# Substitutions in a minibinder against a Cohnella GCN5-related N-acetyl-transferase

The target was a GCN5-related N-acetyl-transferase from Cohnella, possibly a single domain of it.

Target sequence: MSALYDNGTPEARPEEEIVAEREGNGYILRGVKGRIGQITYTMADADTWIIDHTSVDGEYRGRGLARQLLNFVVEDAREKGRKIIPSCSYALQQFQADPSLSDVWAEGDASRYSDSYSSNGVESR

Starting binder sequence: QFYAYYLVERGGRPRIVIRIARSEEEAAEIVAEAAARGLPAVLKSANYRRELRRLLRLLRRRSQ

Predicted structure:
């Protein structure tokens, strides 16, 4: 009876189906309206990734989706034996709040890698 | 909240569907339905990290 009722509403409503895919160094989320979130990192060196951006559209917040994106990157890093510098505010807050992430938390911060570009500049006095 | 993941192919490209459930039982039902369709699936459980890693490997391989 109600199985035919489902014809008026798709089995997995488009607005409720959230799909993740890899995009470069990171993942994106797609919902009904298109891209709704992403996480990105850069490979700072052979053993270290810097998570530099994490976002989820406001109408999709409060559902834990940013954490799911972070989990994907963290698990990739674990598999490859990498450490993470959480450079964006969301990632840093998660690493600070969750001891289970400590195994992949890199020492130091992203500033030591950005200095390589500016190291050719004028010396300070 | 509770999460289930399963892998689908769309346009010849693999994707992970994230389903948000109100209970662990609902999430388990989602995973069971995906498994019945022959789709790799993961329930957030004690083995969650190992199973998620497997799903992410499949996603990477099939994106060639």

All structures and effects on binding described here were computed predictions, not measurements.

## Arg15Leu, Ile16Tyr and Ile18Val

The first candidate changed three residues in the binder's second strand. Arg15 had packed against target Val19 and Glu21, forming a salt bridge with the latter. Binder Ile16 and Ile18 had made backbone hydrogen bonds to target Ala20 and Ile18, respectively, and binder Ile18 also lay against target Phe72.

Binding was predicted to be severely impaired, and the starting design remained the reference. No reliable pose emerged. The substitutions may have disrupted the pairing of binder and target strands, but their effects could not be separated.

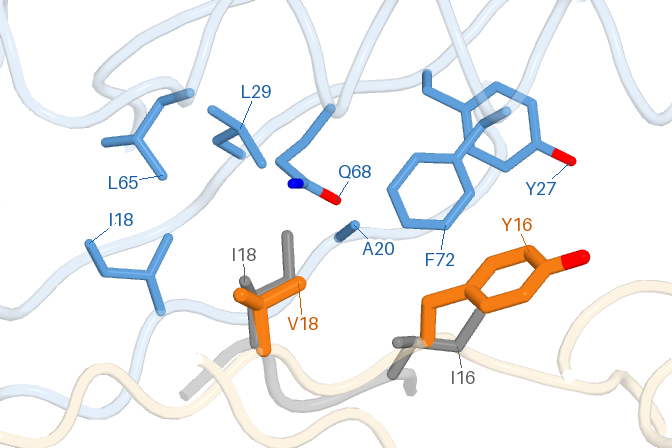
Binder Ile18Val and Ile16Tyr near target Ile18, Ala20 and Phe72, with old side chains gray, new ones orange and target residues blue. In every panel, a dashed line is a polar contact in that particular model; the discussion ignores those that don't recur across predictions.

## Arg60Leu

Arg60, in the binder's second helix, formed salt bridges with target Asp76 and Glu79, but also packed against target Arg22 and approached the similarly positive Lys80. With leucine here, predicted binding was essentially unchanged, and the reference was retained.

Leucine kept only the packing against target Arg22, while binder Arg57 and Leu59 lost packing against target Glu79 and Tyr27, respectively. Relief from repulsion may have offset these losses.

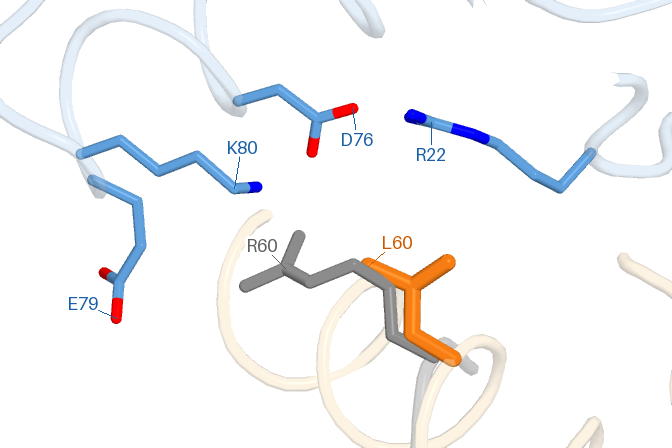
Binder Arg60Leu beside target Arg22, Asp76, Glu79 and Lys80.

## Glu9Arg

This substitution reversed the charge of a residue in the binder's first strand that had no stable contact with the target. It was predicted to improve binding, and the candidate became the reference.

The arginine made no stable contact either, leaving the gain unexplained. A longer-range attraction to the target's acidic residues was one possibility.

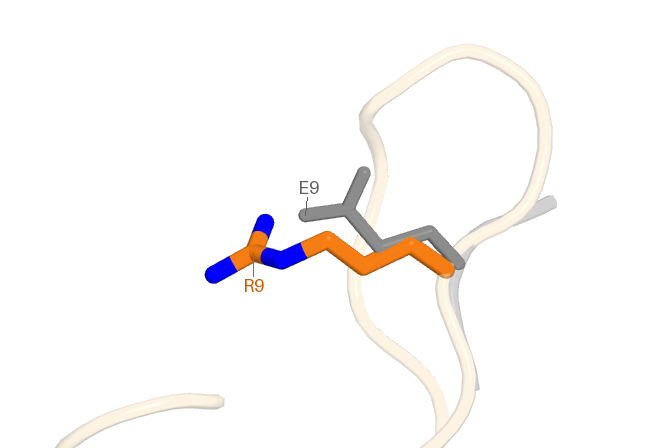
Binder Glu9Arg, with no target residue near enough to be shown.

## Tyr5Phe

Tyr5, also in the binder's first strand, hydrogen-bonded to target Gln68 and packed against target Phe72. Replacing it with phenylalanine made no appreciable difference to predicted binding, so the tyrosine stayed.

The new ring packed against both target residues. Without a hydroxyl it could not form the hydrogen bond, which suggested that aromatic packing was sufficient here.

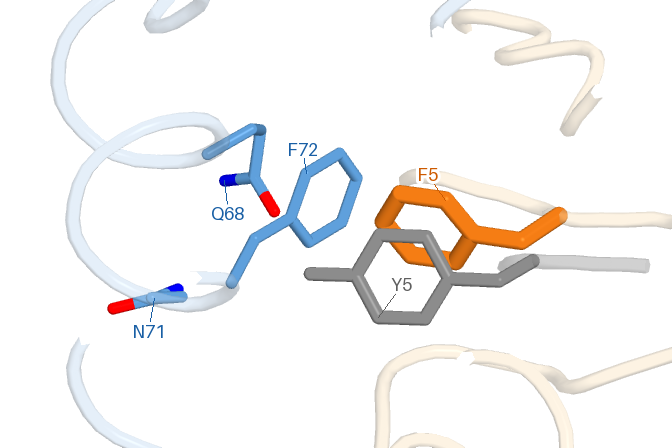
Binder Tyr5Phe with target Gln68, Asn71 and Phe72.

## Leu59Phe

In the reference, Leu59 of the binder's second helix rested against target Tyr27. The phenylalanine candidate was predicted to bind more weakly and was set aside.

Its ring packed against target Arg22 instead. Among other changes, binder Ile16 reached target Phe72, and binder Arg15 approached the like charge of target Arg30. The larger, more rigid side chain probably fitted poorly beside the target's tyrosine.

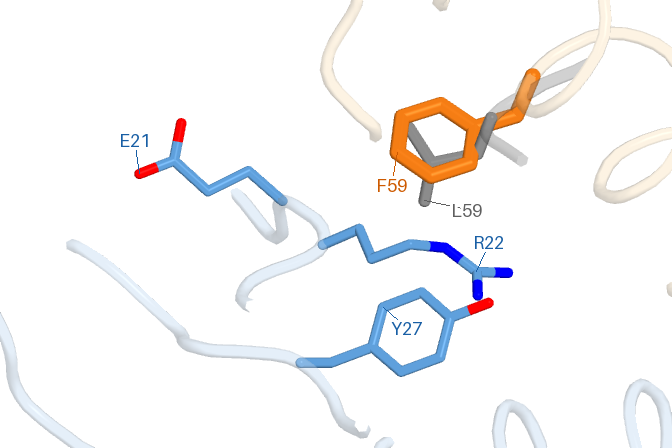
Binder Leu59Phe near target Glu21, Arg22 and Tyr27, with the old binder superimposed on the new pose.

## Ile16Val

Binder Ile16, whose backbone hydrogen-bonded to target Ala20, was shortened to valine. This was predicted to diminish binding, and isoleucine was kept.

The backbone bond survived, so the contacts did not account for the decline. Although both residues suit a strand, isoleucine's extra carbon may have helped fill the space around it.

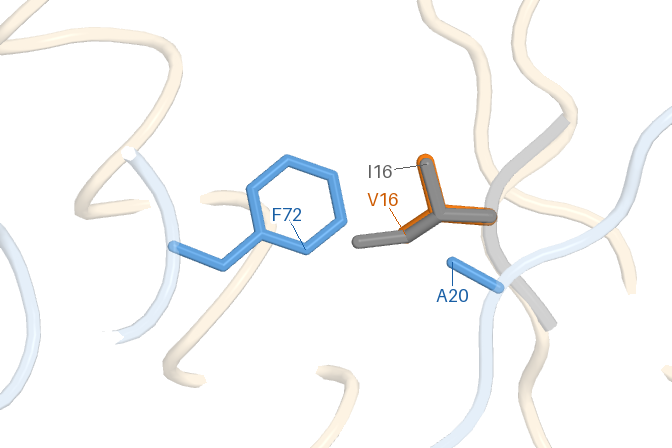
Binder Ile16Val next to target Ala20 and Phe72.

## Arg13His

Arg13, in the binder's second strand, had no persistent contact with the target. The histidine candidate was predicted to bind about as well as the reference and was not adopted. Histidine likewise stayed free of the target, consistent with a peripheral position whose positive charge mattered little.

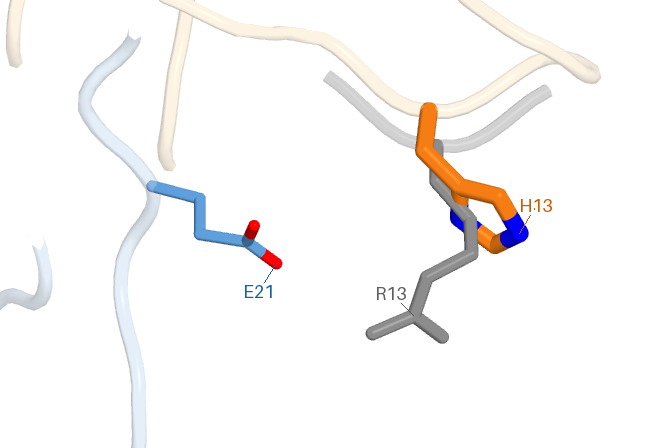
Binder Arg13His in the vicinity of target Glu21.

## Ile18Val, Leu52Ser and Arg57Leu

Binder Ile18 paired with the target's strand and packed against target Phe72. In the binder's second helix, Leu52 lay against target Phe72 and Glu75, while Arg57 packed against target Glu79 and formed a salt bridge with it.

Together, the substitutions were predicted to impair binding greatly, and none was kept. The complex could not be modelled with confidence. Stripping hydrophobic bulk from around target Phe72 while removing a salt bridge was a plausible cause. Both poorly defined complexes so far had contained Ile18Val, but neither isolated its effect.

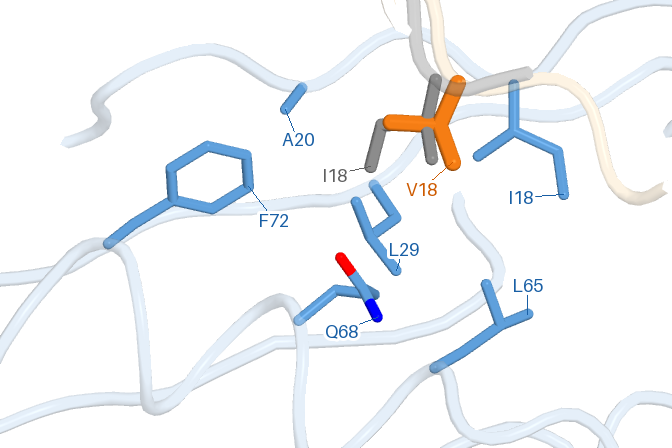
Binder Ile18Val among target Ile18, Ala20, Leu29, Leu65, Gln68 and Phe72.

## Arg60Gln

Binder Arg60 still packed against target Arg22 and formed salt bridges with target Asp76 and Glu79, close to target Lys80. Glutamine left predicted binding much as it was, and the reference stood.

It preserved the packing and hydrogen-bonded to target Asp76. As with leucine, the result suggested that a positive charge offered little net benefit on this mixed acidic and basic surface.

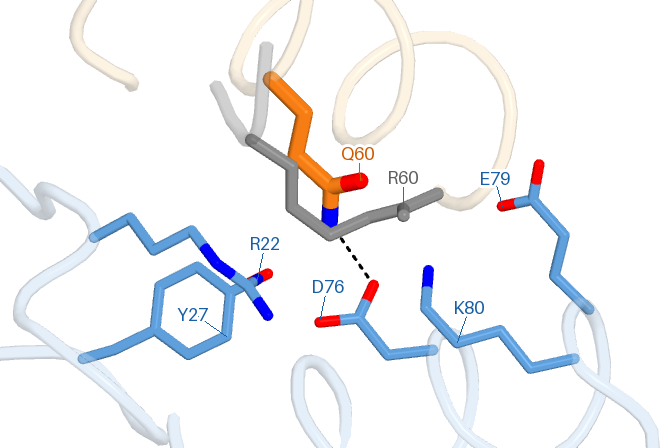
Binder Arg60Gln with target Arg22, Asp76, Glu79 and Lys80.

## Lys44Gln

Lys44 lay in a binder loop and did not consistently touch the target. With glutamine in its place, the candidate was predicted to bind more tightly, and it became the reference.

The glutamine only grazed target Gln68 and Asn71. A neutral amide may have suited these amide neighbours better than lysine did, although such faint contact was weak evidence.

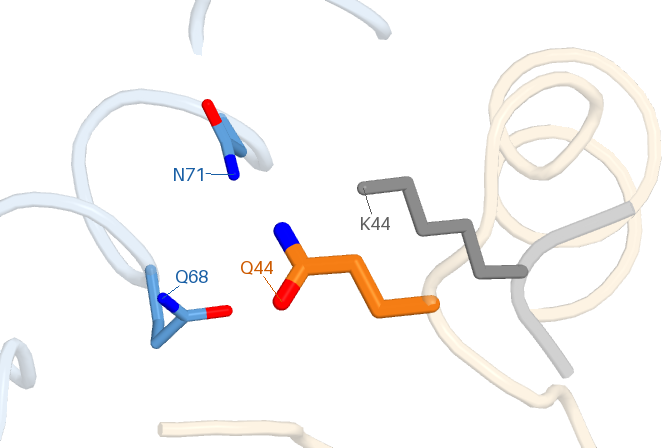
Binder Lys44Gln near target Gln68 and Asn71.

## Tyr5Phe in the Gln44 background

Binder Tyr5, still hydrogen-bonded to target Gln68 and packed against target Phe72, was again replaced by phenylalanine. This time the substitution was predicted to boost binding, and it was carried forward.

The ring packed against both target residues as before, but binder Gln44 now hydrogen-bonded to target Gln68. Removing the hydroxyl may have freed that residue for a new partner. This would explain why the same substitution had been neutral alongside binder Lys44.

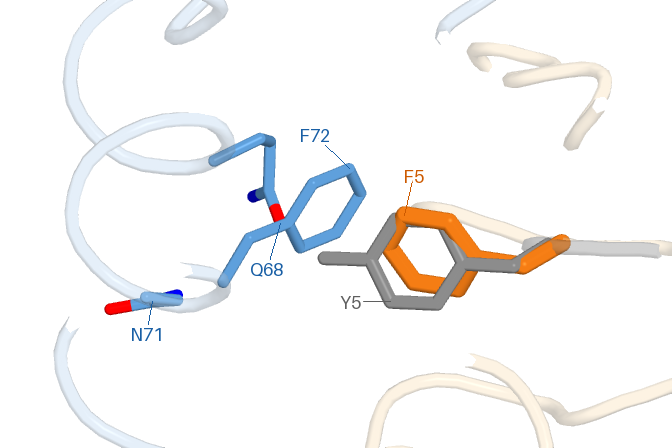
Binder Tyr5Phe beside target Gln68, Asn71 and Phe72.

## Ile20Val

Ile20, in the binder's second strand, packed against Arg63 in a target loop. Predicted binding was comparable with valine, and the reference did not change.

Valine merely brushed target Arg63 and Leu65, and binder Leu52 lost its contact with target Glu75. However, binder Tyr3 gained packing against target Arg63, perhaps compensating for the shorter side chain.

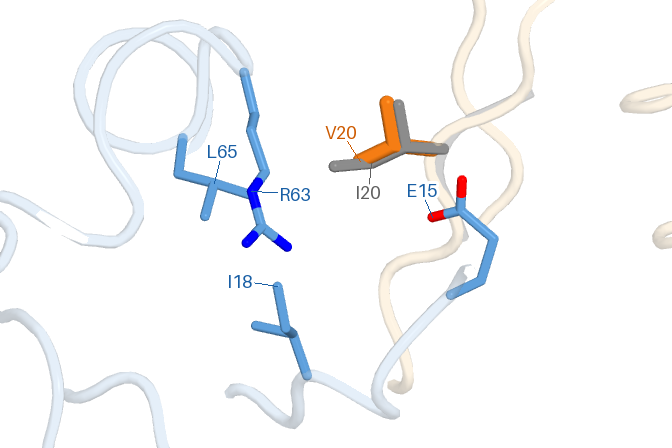
Binder Ile20Val with target Glu15, Ile18, Arg63 and Leu65.

## Leu59Phe in the Phe5 and Gln44 background

Binder Leu59 now contacted target Glu21 as well as Tyr27. Phenylalanine was once more predicted to impair binding, so leucine remained.

The ring again settled against target Arg22. Binder Leu56 exchanged target Tyr27 for Glu75, and binder Arg60 shifted its packing from target Arg22 to Glu79. Losing the contact with target Tyr27 in both backgrounds supported the inference that this site preferred leucine's smaller shape.

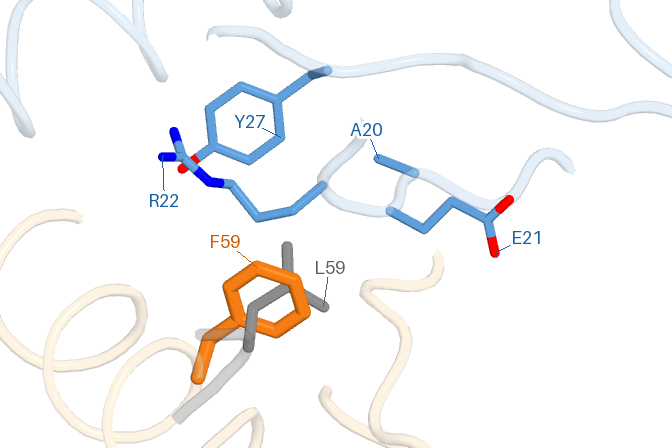
Binder Leu59Phe near target Ala20, Glu21, Arg22 and Tyr27.

## Ile16Phe

Binder Ile16, which bonded through its backbone to target Ala20, was enlarged to phenylalanine. The candidate was predicted to bind far more weakly and was discarded.

Phenylalanine kept the backbone bond and added packing against target Ala20 and Phe72, but the pose shifted. Binder Ile20 gained contact with target Leu65, whereas binder Arg15 lost its packing against target Val19 and Glu21, and binder Arg57 its packing against target Glu79. The ring probably made room at its neighbours' expense. Since valine had also fared worse, the position appeared to tolerate only a narrow range of sizes.

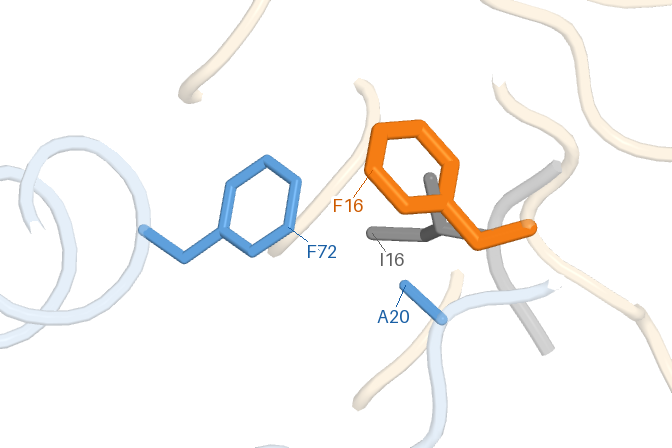
Binder Ile16Phe against target Ala20 and Phe72.

## Leu43Pro, Ser45Asn and Arg62Leu

Binder Leu43 and Ser45 flanked Gln44 in the loop, and Arg62 lay near the end of the binder's second helix. None had a lasting contact with the target. The combination was predicted to improve binding and became the reference.

The new residues made no lasting contacts either. Binder Arg53 gained packing against target Glu75, and binder Leu59 traded target Glu21 for Arg22. Hydrogen bonds from binder Gln44 to target Gln68 and from binder Tyr48 to target Asn71 disappeared, suggesting that neither was essential. Proline might have stiffened the loop, but the contacts offered no clear explanation, and no single substitution could be credited.

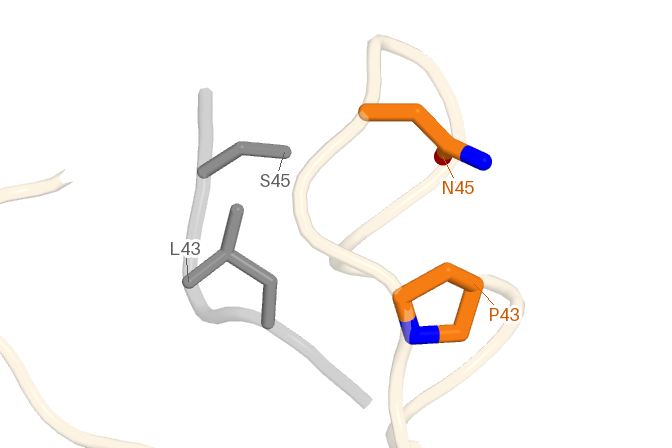
Binder Leu43Pro and Ser45Asn, with the old binder superimposed on the new pose and no target residue near enough to be shown.

## Glu51Pro

Glu51, in the binder's second helix, made no stable contact with the target. Proline had little effect on predicted binding and was not carried forward.

It too stayed clear of the target, although binder Arg60 approached the like charge of target Arg22. Proline usually disrupts helices, and its position early in this one may have limited the cost.

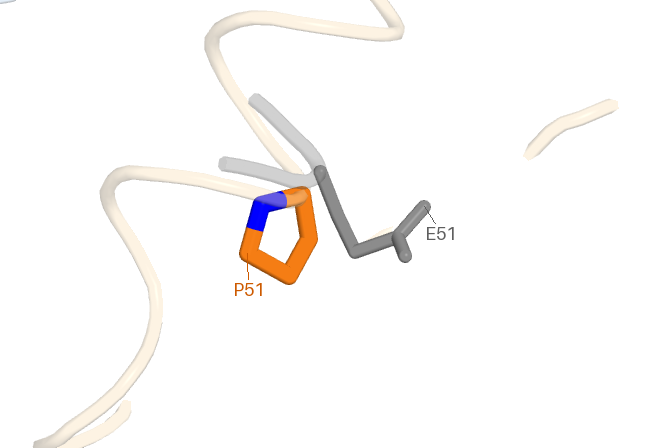
Binder Glu51Pro, with no target residue within drawing range.

## The final design

The best design carried Tyr5Phe, Glu9Arg, Leu43Pro, Lys44Gln, Ser45Asn and Arg62Leu. It was predicted to bind much more tightly than the starting design, through a confidently modelled interface.

Final binder sequence: QFYAFYLVRRGGRPRIVIRIARSEEEAAEIVAEAAARGLPAVPQNANYRRELRRLLRLLRRLSQ

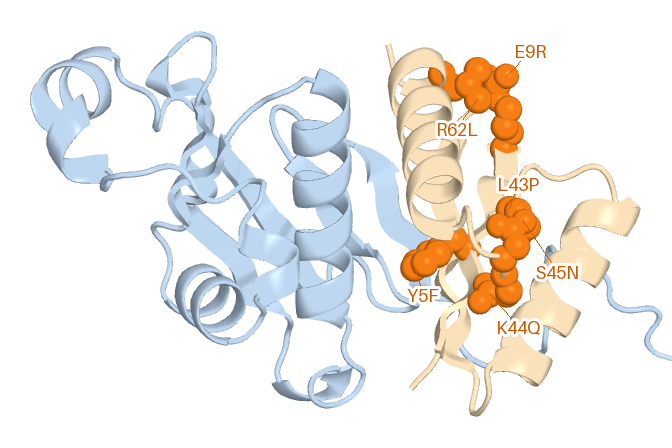
The final complex, with the target pale blue, the binder pale orange and side chains differing from the start as orange spheres.

## What the target wants from a binder

The predictions favored a binder strand paired, through positions 16 and 18, with the backbone of target Ala20 and Ile18. Target Phe72 was covered by hydrophobic binder residues Phe5, Ile18, Leu52 and Leu56. Isoleucine outperformed both valine and phenylalanine at binder position 16, and leucine outperformed phenylalanine at 59, beside target Tyr27. Near target Gln68, glutamine was preferred at binder position 44 and, once it was present, phenylalanine at 5.

Around this core, binder Arg10, Arg15, Arg19, Arg53 and Arg57 formed salt bridges with target Glu17, Glu21, Glu15, Glu75 and Glu79, respectively, although none was tested alone. Arginine was also favored over glutamate at binder position 9, without direct contact. Binder positions 13, 20, 51 and 60 tolerated the alternatives tried.

The predictions argued most strongly against aromatic bulk at binder position 16, and against combined substitutions that trimmed binder Ile18 while altering other interface residues.